Substitutions in a nanobody against a 23S rRNA methyltransferase

The surface this nanobody covered was a largely hydrophobic patch where a helix lay beside a beta sheet, with the backbone of one strand available for hydrogen bonding. It belonged to a 23S rRNA methyltransferase from Lactobacillales, and the sequence used may be just one domain of that protein. All structures and binding effects here came from computation, with no measurement behind them.

Target sequence: MKNWLKEGIQPTVVLVDPPRKGLTESFIKASSQTGADRIAYISCNVATMARDIKLYQELGYELQKVQPVDLFPQIHHVECVALLVRAD

Starting nanobody (VHH, 125 residues): QVQLQESGGGLVQPGGSLRLSCAASGFTVRDYLMGWFRQAPGKEREFVAASISSLGLTNYADSVKGRFTISTDNAKNTVYLQMNSLNSGDTAVYYCAARKGGYDFRNFEELADYWGQGTQVTVSS

In silico complex, binder last:
């Protein structure tokens, strides 16, 4: 990451790892405006992830894949990684 | 034994609505990638909509966004496709599909584990 930034390379992937309340609408709009080809969304809260992904989909991203990860099975805490790809 | 049974197809006027149902047996729809595909005469089968009920996530083909809604009733183990503002381009056999594990929307059609037999939707001009 640091090396490609020093060489003036624009990132094609934006990684977001929001808190349980998810992302703000303004952040989602701003991250979409970077022109990134992909958004990787790491979530600890499926409800806010679903809300935030819906807004990304309205902004031209397609949901490609979701990988559930059960880090804490005994307390039913599920982490997910969602991959969104720019439709255009 | 796994089965997907579609119902709710029929003849409808342009601008009308239908709700398709896909009743599943032999597995729990909540844990699967569930979706709808359609095939018009002489055309390739195409993706319509998909959902992961346990995660509250949905995808739609561009041609149906805003008009179709996929939903799930986990108590009835049934997936629905509410189709509004129908036009002649929506005439097709509609198929329900299910994929266990790996929620990969890109390859859903090729990787689907189960398919229904289809239900005909006809939008008359």
């Amino acid at each position: 990451m640091k090396n490609w930034l020093k060489e003036g390379i624009q990132p094609t992937v934006v990684l977001v790892d929001p808190p349980r309340k998810g992302l703000t609408e303004s952040f989602i709009k701003a991250s979409s405006q970077t022109g990134a080809d992909r958004i990787a969304y790491i979530s600890c809260n499926v409800a806010t992830m679903a809300r935030d992904i819906k807004l990304y989909q309205e902004l031209g991203y397609e949901l490609q894949k979701v990988q559930p990860v059960d880090l804490f099975p005994q307390i039913h805490h599920v982490e997910c990684v969602a991959l969104l790809v720019r439709a255009d | 034994q796994v089965q997907l049974q579609e119902s709710g197809g029929g003849l409808v006027q342009p601008g009308g609505s239908l709700r398709l149902s896909c009743a599943a047996s032999g597995f729990t729809v909540r844990d699967y990638l569930m979706g709808w595909f359609r095939q018009a005469p002489g055309k390739e089968r195409e993706f319509v909509a998909a959902s992961i009920s346990s995660l509250g996530l949905t995808n739609y083909a561009d041609s149906v966004k805003g008009r179709f809604t996929i939903s799930t009733d986990n108590a009835k183990n049934t997936v629905y496709l509410q189709m509004n503002s129908l036009n002649s381009g929506d005439t097709a056999v509609y198929y329900c599909a299910a994929r266990k594990g790996g929620y990969d929307f890109r390859n859903f059609e090729e990787l689907a584990d189960y398919w229904g037999q289809g239900t005909q939707v006809t939008v008359s001009s």

Numbering runs sequentially along each chain and follows no antibody scheme. The nanobody met the target through its CDR2 and CDR3 loops. A script chose the substitutions, and each candidate was built from and compared with the template, meaning the best design up to that point. Substitutions are always in the binder, and target residues are identified as such.

Candidate 1. R106->L changed a CDR3 arginine that hydrogen-bonded to target Q64 and lay against it. The prediction put this binder on par with the template, which was kept. Leucine still rested on that glutamine but lost the hydrogen bond, suggesting that the arginine's polar contact added little.

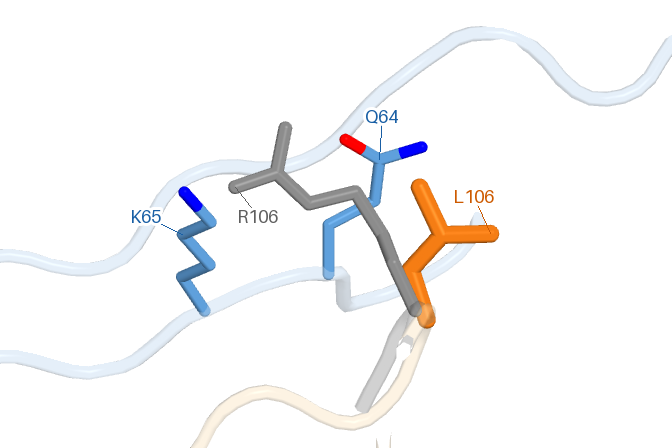
R106->L beside target Q64 and K65, with the old side chain in gray, the new one in orange and target residues in blue, as in all the close-ups. Each close-up shows one of several predicted models, with close polar atoms joined by dashes; the text goes by what most predictions agree on, which may be fewer bonds.

Candidate 2. G56->M added a side chain at a CDR2 glycine that only grazed target A50. With the template as the baseline, predicted affinity stayed level, and glycine remained. The methionine lay against target V46 and A47, so there was room for it, but the extra contact apparently earned too little to matter.

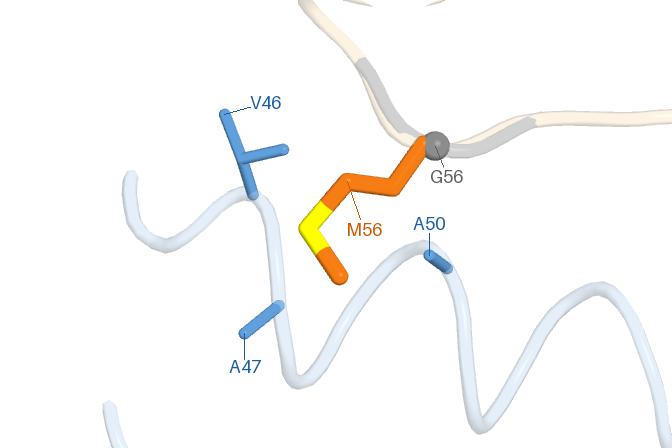
G56->M with target V46, A47 and A50.

Candidate 3. L57->V shortened a CDR2 leucine that sat between helix and strand, against target A50, I53, L63 and V66. Modelled affinity held steady, and the template was unchanged. Valine reached only target A50 and L63, while binder D104 picked up a contact with target K65. A smaller hydrophobic residue seemed acceptable here, perhaps helped by that adjustment elsewhere.

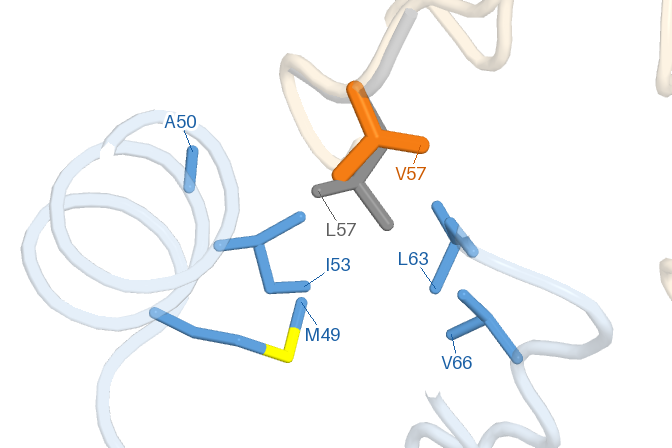
L57->V among target M49, A50, I53, L63 and V66.

Candidate 4. L57->I and N59->M came together, replacing that same leucine and a CDR2 asparagine that hydrogen-bonded to target Q57 and the backbone of target L63. The pair was predicted to underperform the template by a wide margin and was dropped. No reliable bound structure emerged. Isoleucine's different branching or the swap of a small polar group for a long nonpolar one could have been responsible, but the two could not be separated.

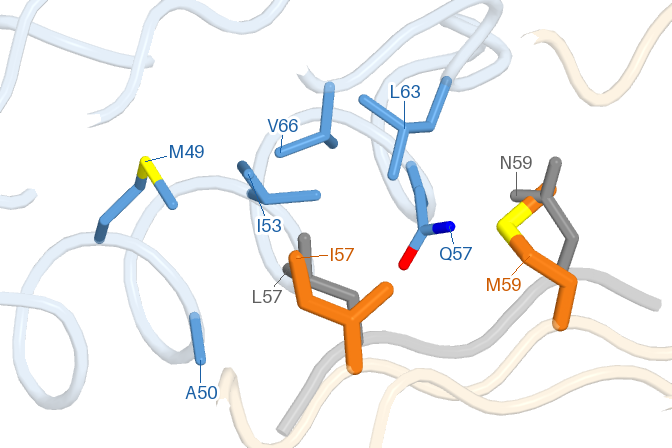
L57->I and N59->M with target M49, A50, I53, Q57, L63 and V66.

Candidate 5. D104->N removed the charge from a CDR3 aspartate that made only light contact with target Q64 and K65. With it introduced, binding was expected to weaken greatly, so aspartate stayed. The binder could not be placed with confidence, and such slight contacts did not explain the size of the loss. The negative charge may have complemented the target lysine or helped hold the loop in shape.

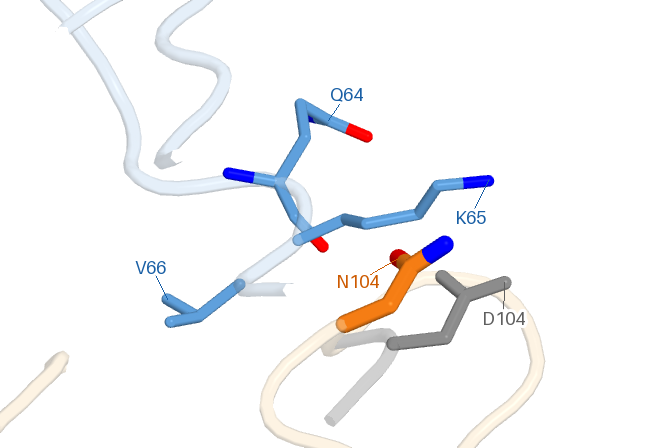
D104->N laid onto the template's pose, near target Q64, K65 and V66.

Candidate 6. Y103->Q replaced a CDR3 tyrosine that lay against target V66 and P68 and shared a backbone-to-backbone hydrogen bond with that valine. This binder came out as likely to be far looser than the template and was discarded. Its position on the target was uncertain. A flexible, polar glutamine was probably a poor stand-in for a broad ring over two nonpolar residues.

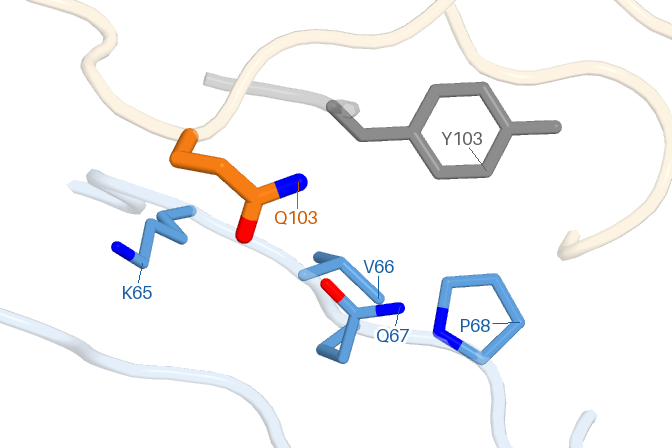
Y103->Q laid onto the template's pose, with target K65, V66, Q67 and P68.

Candidate 7. L55->S and N59->Y altered two CDR2 positions. The leucine had touched target V46, V66 and C80, and the asparagine had hydrogen-bonded to target Q57 and L63. Relative to the template, the pair lowered predicted affinity sharply, and neither was kept. There was no dependable complex to inspect. Serine may have left a hydrophobic hollow empty, or tyrosine may have crowded its neighbours, and either could have been enough.

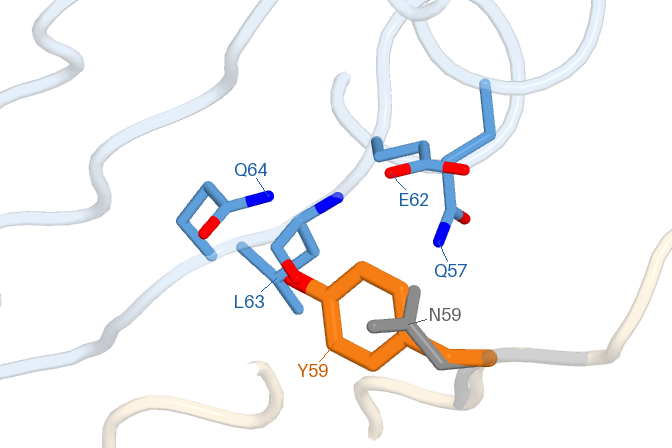
N59->Y, one of the two substitutions, laid onto the template's pose near target Q57, E62, L63 and Q64.

Candidate 8. R99->Q neutralised a CDR3 arginine that had no consistent contact with the target. Computed affinity rose by a large amount, and this became the template. Glutamine made no steady contact either. Elsewhere, binder R106 gained a backbone-to-backbone hydrogen bond with target Q64, and binder L55 lost its contact with target V66. The effect was presumably indirect, perhaps letting CDR3 settle more neatly along the target strand.

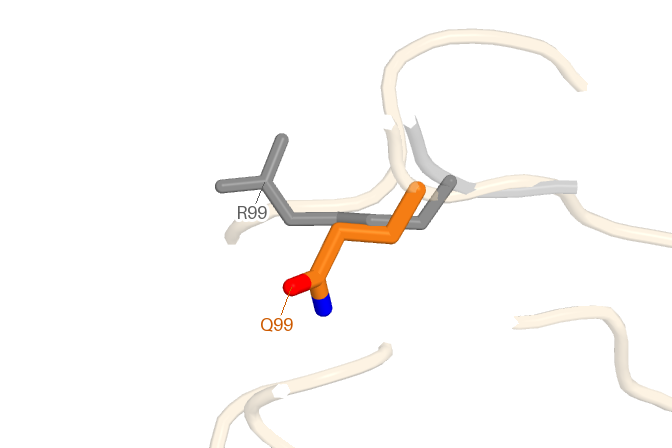
R99->Q, with no target residue close enough to be drawn.

Candidate 9. L55->Y put an aromatic ring in place of the CDR2 leucine, which by now touched only target V46 and C80. The binder was predicted to outperform the template and took its place, with Q99 carried along. Tyrosine kept both contacts and also reached target M49 and V66. Its longer, flat side chain seemed to fill the hydrophobic hollow between helix and sheet more completely.

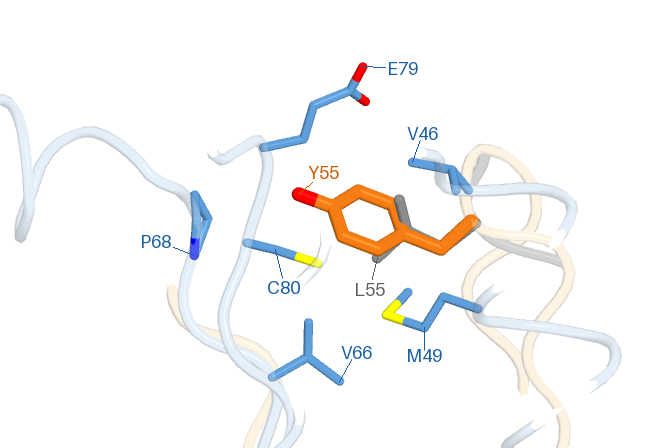
L55->Y with target V46, M49, V66, P68, E79 and C80.

Candidate 10. Y103->V offered a small hydrophobic residue where the tyrosine covered target V66 and P68 and bonded to the valine's backbone. Binding was expected to become much weaker, and the template stood. The modelling settled on no trustworthy arrangement. Being nonpolar was apparently not sufficient here, and valine may have lacked the ring's reach.

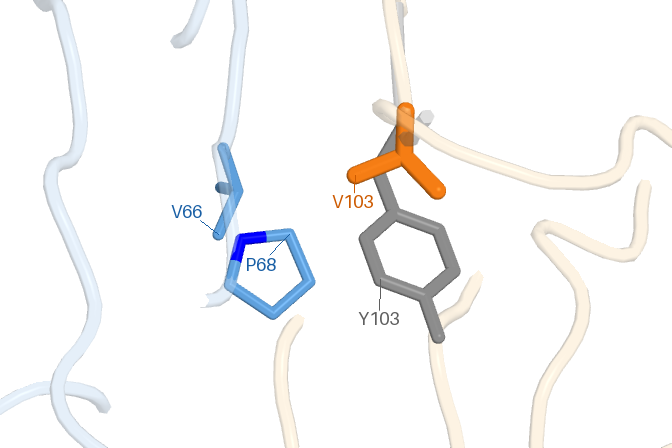
Y103->V beside target V66 and P68.

Candidate 11. G102->L and Y103->L changed adjacent CDR3 residues, a glycine that brushed target V66 and the tyrosine over target V66 and P68. The prediction was for a far looser binder than the template, so both were rejected. Binder L102 only skimmed target K65 and V66, while binder L103 kept the backbone hydrogen bond and both of the tyrosine's partners. The contacts therefore did not account for the drop. Losing the ring's area, the glycine's backbone freedom, or both might have done it.

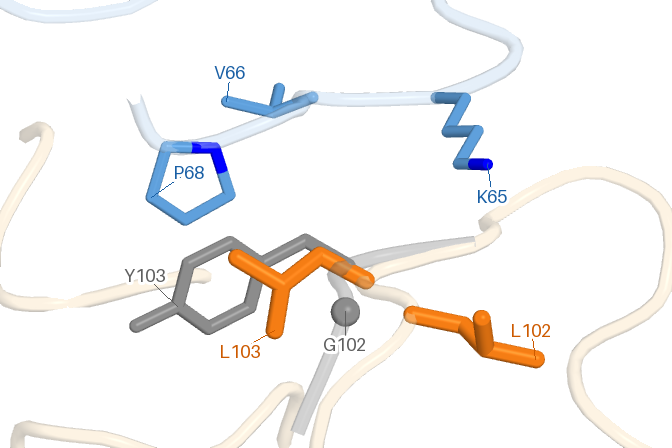
G102->L and Y103->L with target K65, V66 and P68.

Candidate 12. S54->L and N59->S changed two CDR2 residues at the margin of the interface. The serine grazed target V46, and the asparagine was by this stage only lightly touching target Q57 and L63. Against the template, the pair raised predicted affinity, and both joined Y55 and Q99 in the new template. Binder L54 still only grazed target V46, and binder S59 only brushed target Q57. Nothing in those contacts explained the gain, and neither substitution could be credited alone.

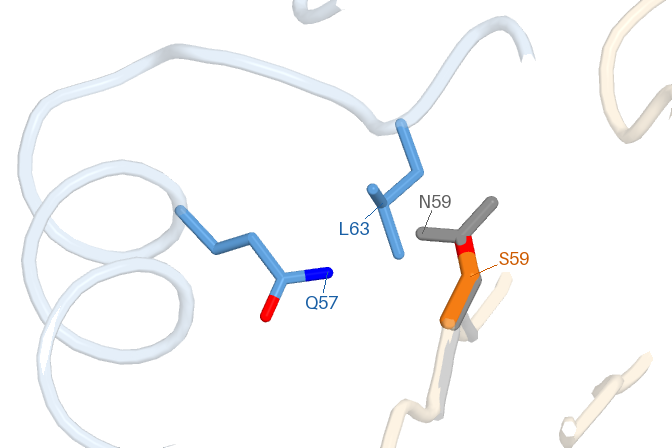
N59->S, one of the two substitutions, near target Q57 and L63.

Candidate 13. F105->T removed a CDR3 ring that rested on target L63 and Q64, at a residue whose backbone bonded to the backbone of that glutamine. Modelled affinity fell, and phenylalanine was retained. Threonine preserved the hydrogen bond but lost both packing contacts, and a new contact between binder Y55 and target V78 did not make up the difference. The ring probably contributed by covering this stretch of the strand.

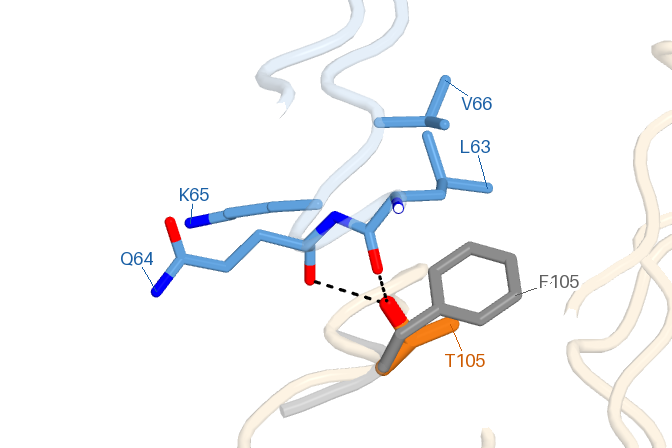
F105->T with target L63, Q64, K65 and V66.

Candidate 14. Y55->L restored the original leucine where tyrosine touched target V46, M49, V66 and C80. This binder was computed to underperform the template, so tyrosine stayed. Leucine reached just target V46 and C80, and binder L57 lost its contact with target M49. That mirrored candidate 9 and supported the idea that fuller packing made tyrosine the better fit.

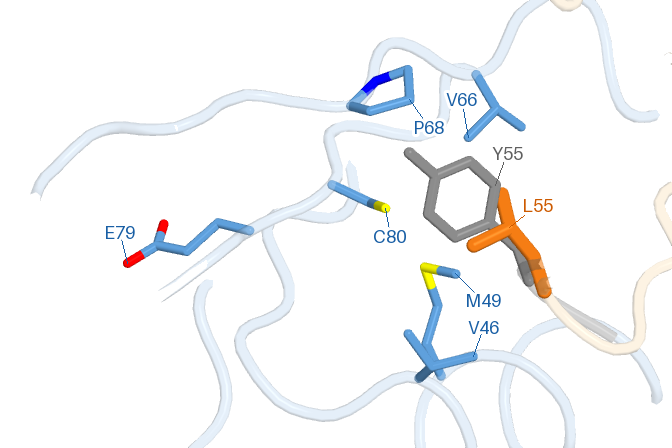
Y55->L with target V46, M49, V66, P68, E79 and C80.

Candidate 15. T58->G stripped the side chain from a CDR2 threonine whose backbone hydrogen-bonded to target Q57. Binding was expected to weaken, and the substitution was not adopted. The hydrogen bond survived, so the contacts offered no explanation. A beta-branched threonine favors an extended backbone, and glycine may have left this segment too flexible.

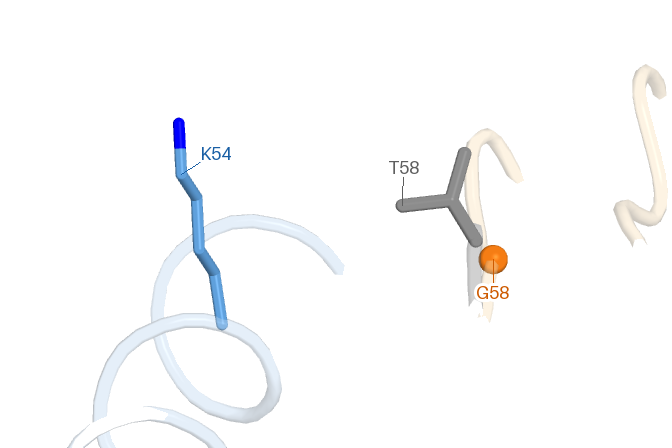
T58->G with target K54.

Candidate 16. Y55->W enlarged the ring that sat against target V46, M49, V66 and C80. The result was a binder predicted to be far looser than the template, which remained in place. Despite its size, tryptophan touched only target V46 and C80, and binder L57 again lost target M49. The double ring probably could not seat itself as tyrosine did, making shape more important than bulk.

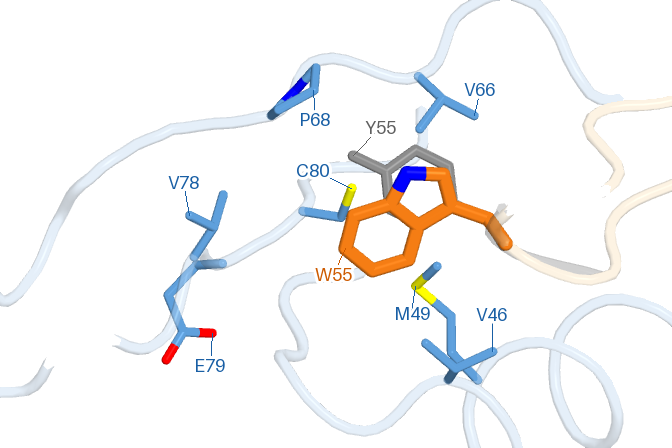
Y55->W with target V46, M49, V66, P68, V78, E79 and C80.

Candidate 17. L57->W brought a large aromatic residue to the leucine that now contacted target M49, A50, I53 and L63. Measured against the template in the modelling, it lowered affinity greatly and was set aside. No convincing bound arrangement was found. Since the smaller valine had been tolerated earlier, tryptophan most likely exceeded the space between helix and strand.

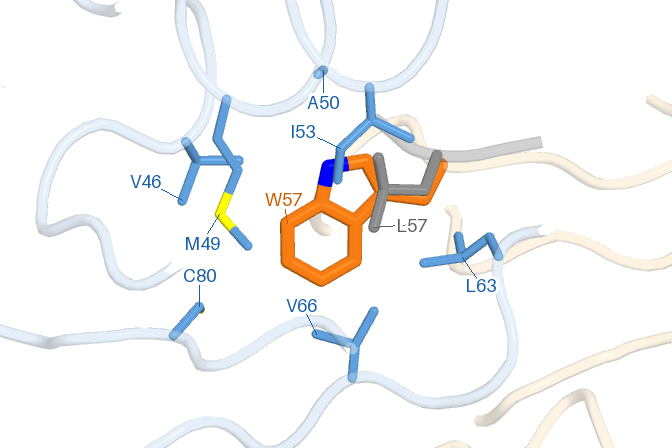
L57->W among target V46, M49, A50, I53, L63, V66 and C80.

Candidate 18. Y55->S and Y103->L replaced two tyrosines, the first lying against target V46, M49, V66 and C80 and the second against target V66 and P68. Predicted affinity fell steeply, and the template was kept. The binder had no well-defined position on the target. Removing both rings probably uncovered much of the hydrophobic patch, though the share owed to each was unknown.

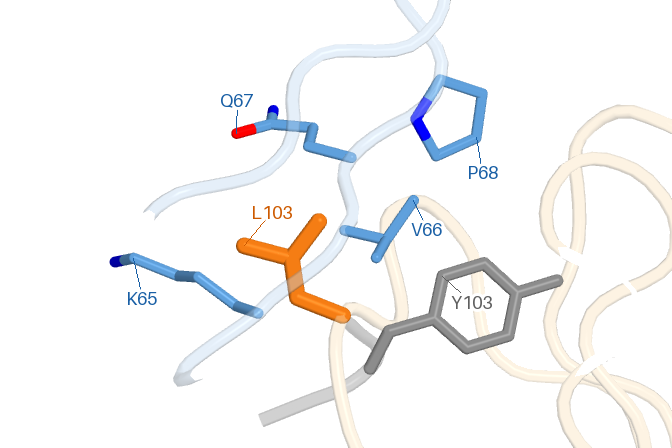
Y103->L, one of the two substitutions, with target K65, V66, Q67 and P68.

Candidate 19. Y103->S put a small polar residue at the tyrosine that covered target V66 and P68 and bonded to the strand backbone. The binder was predicted to fall far short of the template and was not kept. Serine held the hydrogen bond and touched target V66 but no longer reached target P68. Binder L57 gained a contact with target V66, while binder I52 lost that contact and binder F105 stopped resting on target Q64. The ring thus seemed to support the surrounding packing as well as its own.

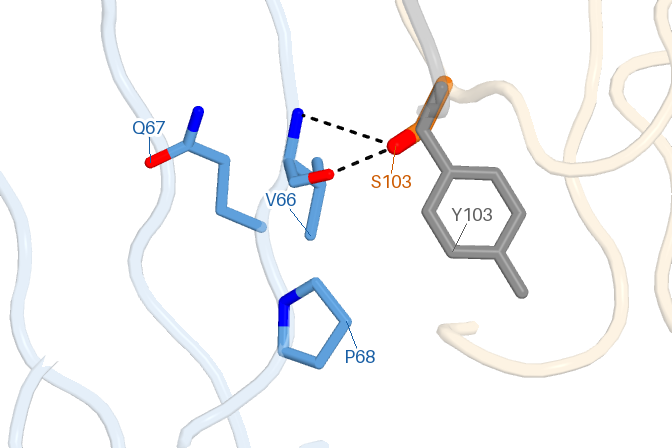
Y103->S with target V66, Q67 and P68.

The best design overall was candidate 12, which differed from the start by S54->L, L55->Y, N59->S and R99->Q. It was predicted to bind far better than the starting nanobody, and its interface was modelled with confidence.

Final nanobody: QVQLQESGGGLVQPGGSLRLSCAASGFTVRDYLMGWFRQAPGKEREFVAASISLYGLTSYADSVKGRFTISTDNAKNTVYLQMNSLNSGDTAVYYCAAQKGGYDFRNFEELADYWGQGTQVTVSS

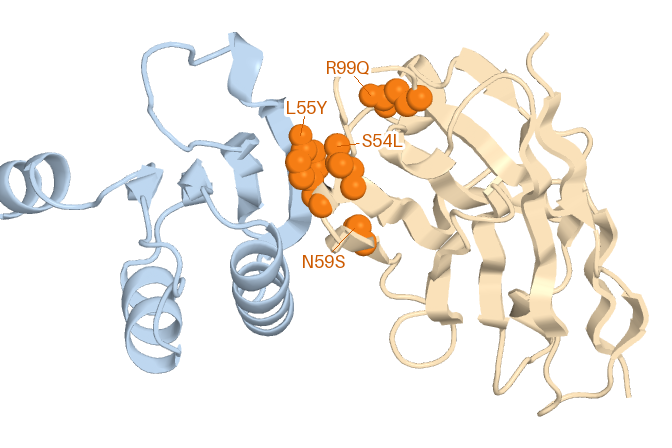
The whole final complex, with the target in pale blue, the binder in pale orange and the side chains that differ from the start as orange spheres.

For this target, the predictions favored a closely fitted hydrophobic CDR2. Tyrosine at binder position 55 spanned target V46, M49, V66 and C80, doing better than leucine and much better than tryptophan. Position 57 suited a modest aliphatic side chain against target M49, A50, I53 and L63, with leucine retained, valine tolerated and tryptophan to be avoided. Binder I52, never varied, added cover on target V66, and threonine was preferred to glycine at position 58, whose backbone bonded to target Q57. Leucine at 54 and serine at 59 were favored as a pair, whereas methionine and tyrosine at 59 appeared only in pairs that fared very poorly.

In CDR3, the predictions favored backbone pairing with target Q64 and V66 through binder positions 103, 105 and 106, together with aromatic side chains at 103 and 105. Every candidate lacking binder Y103 was far worse, and threonine at 105 was worse, even where the backbone hydrogen bonds remained. Aspartate at 104 was worth keeping despite its slight contact, and glutamine was strongly preferred to arginine at 99, away from the interface. The side chains at 56 and 106 looked more forgiving, on one substitution each. The main things to avoid were removing the rings that covered the target's hydrophobic patch, overfilling the space between its helix and sheet, and assuming that a residue with little contact was free to change.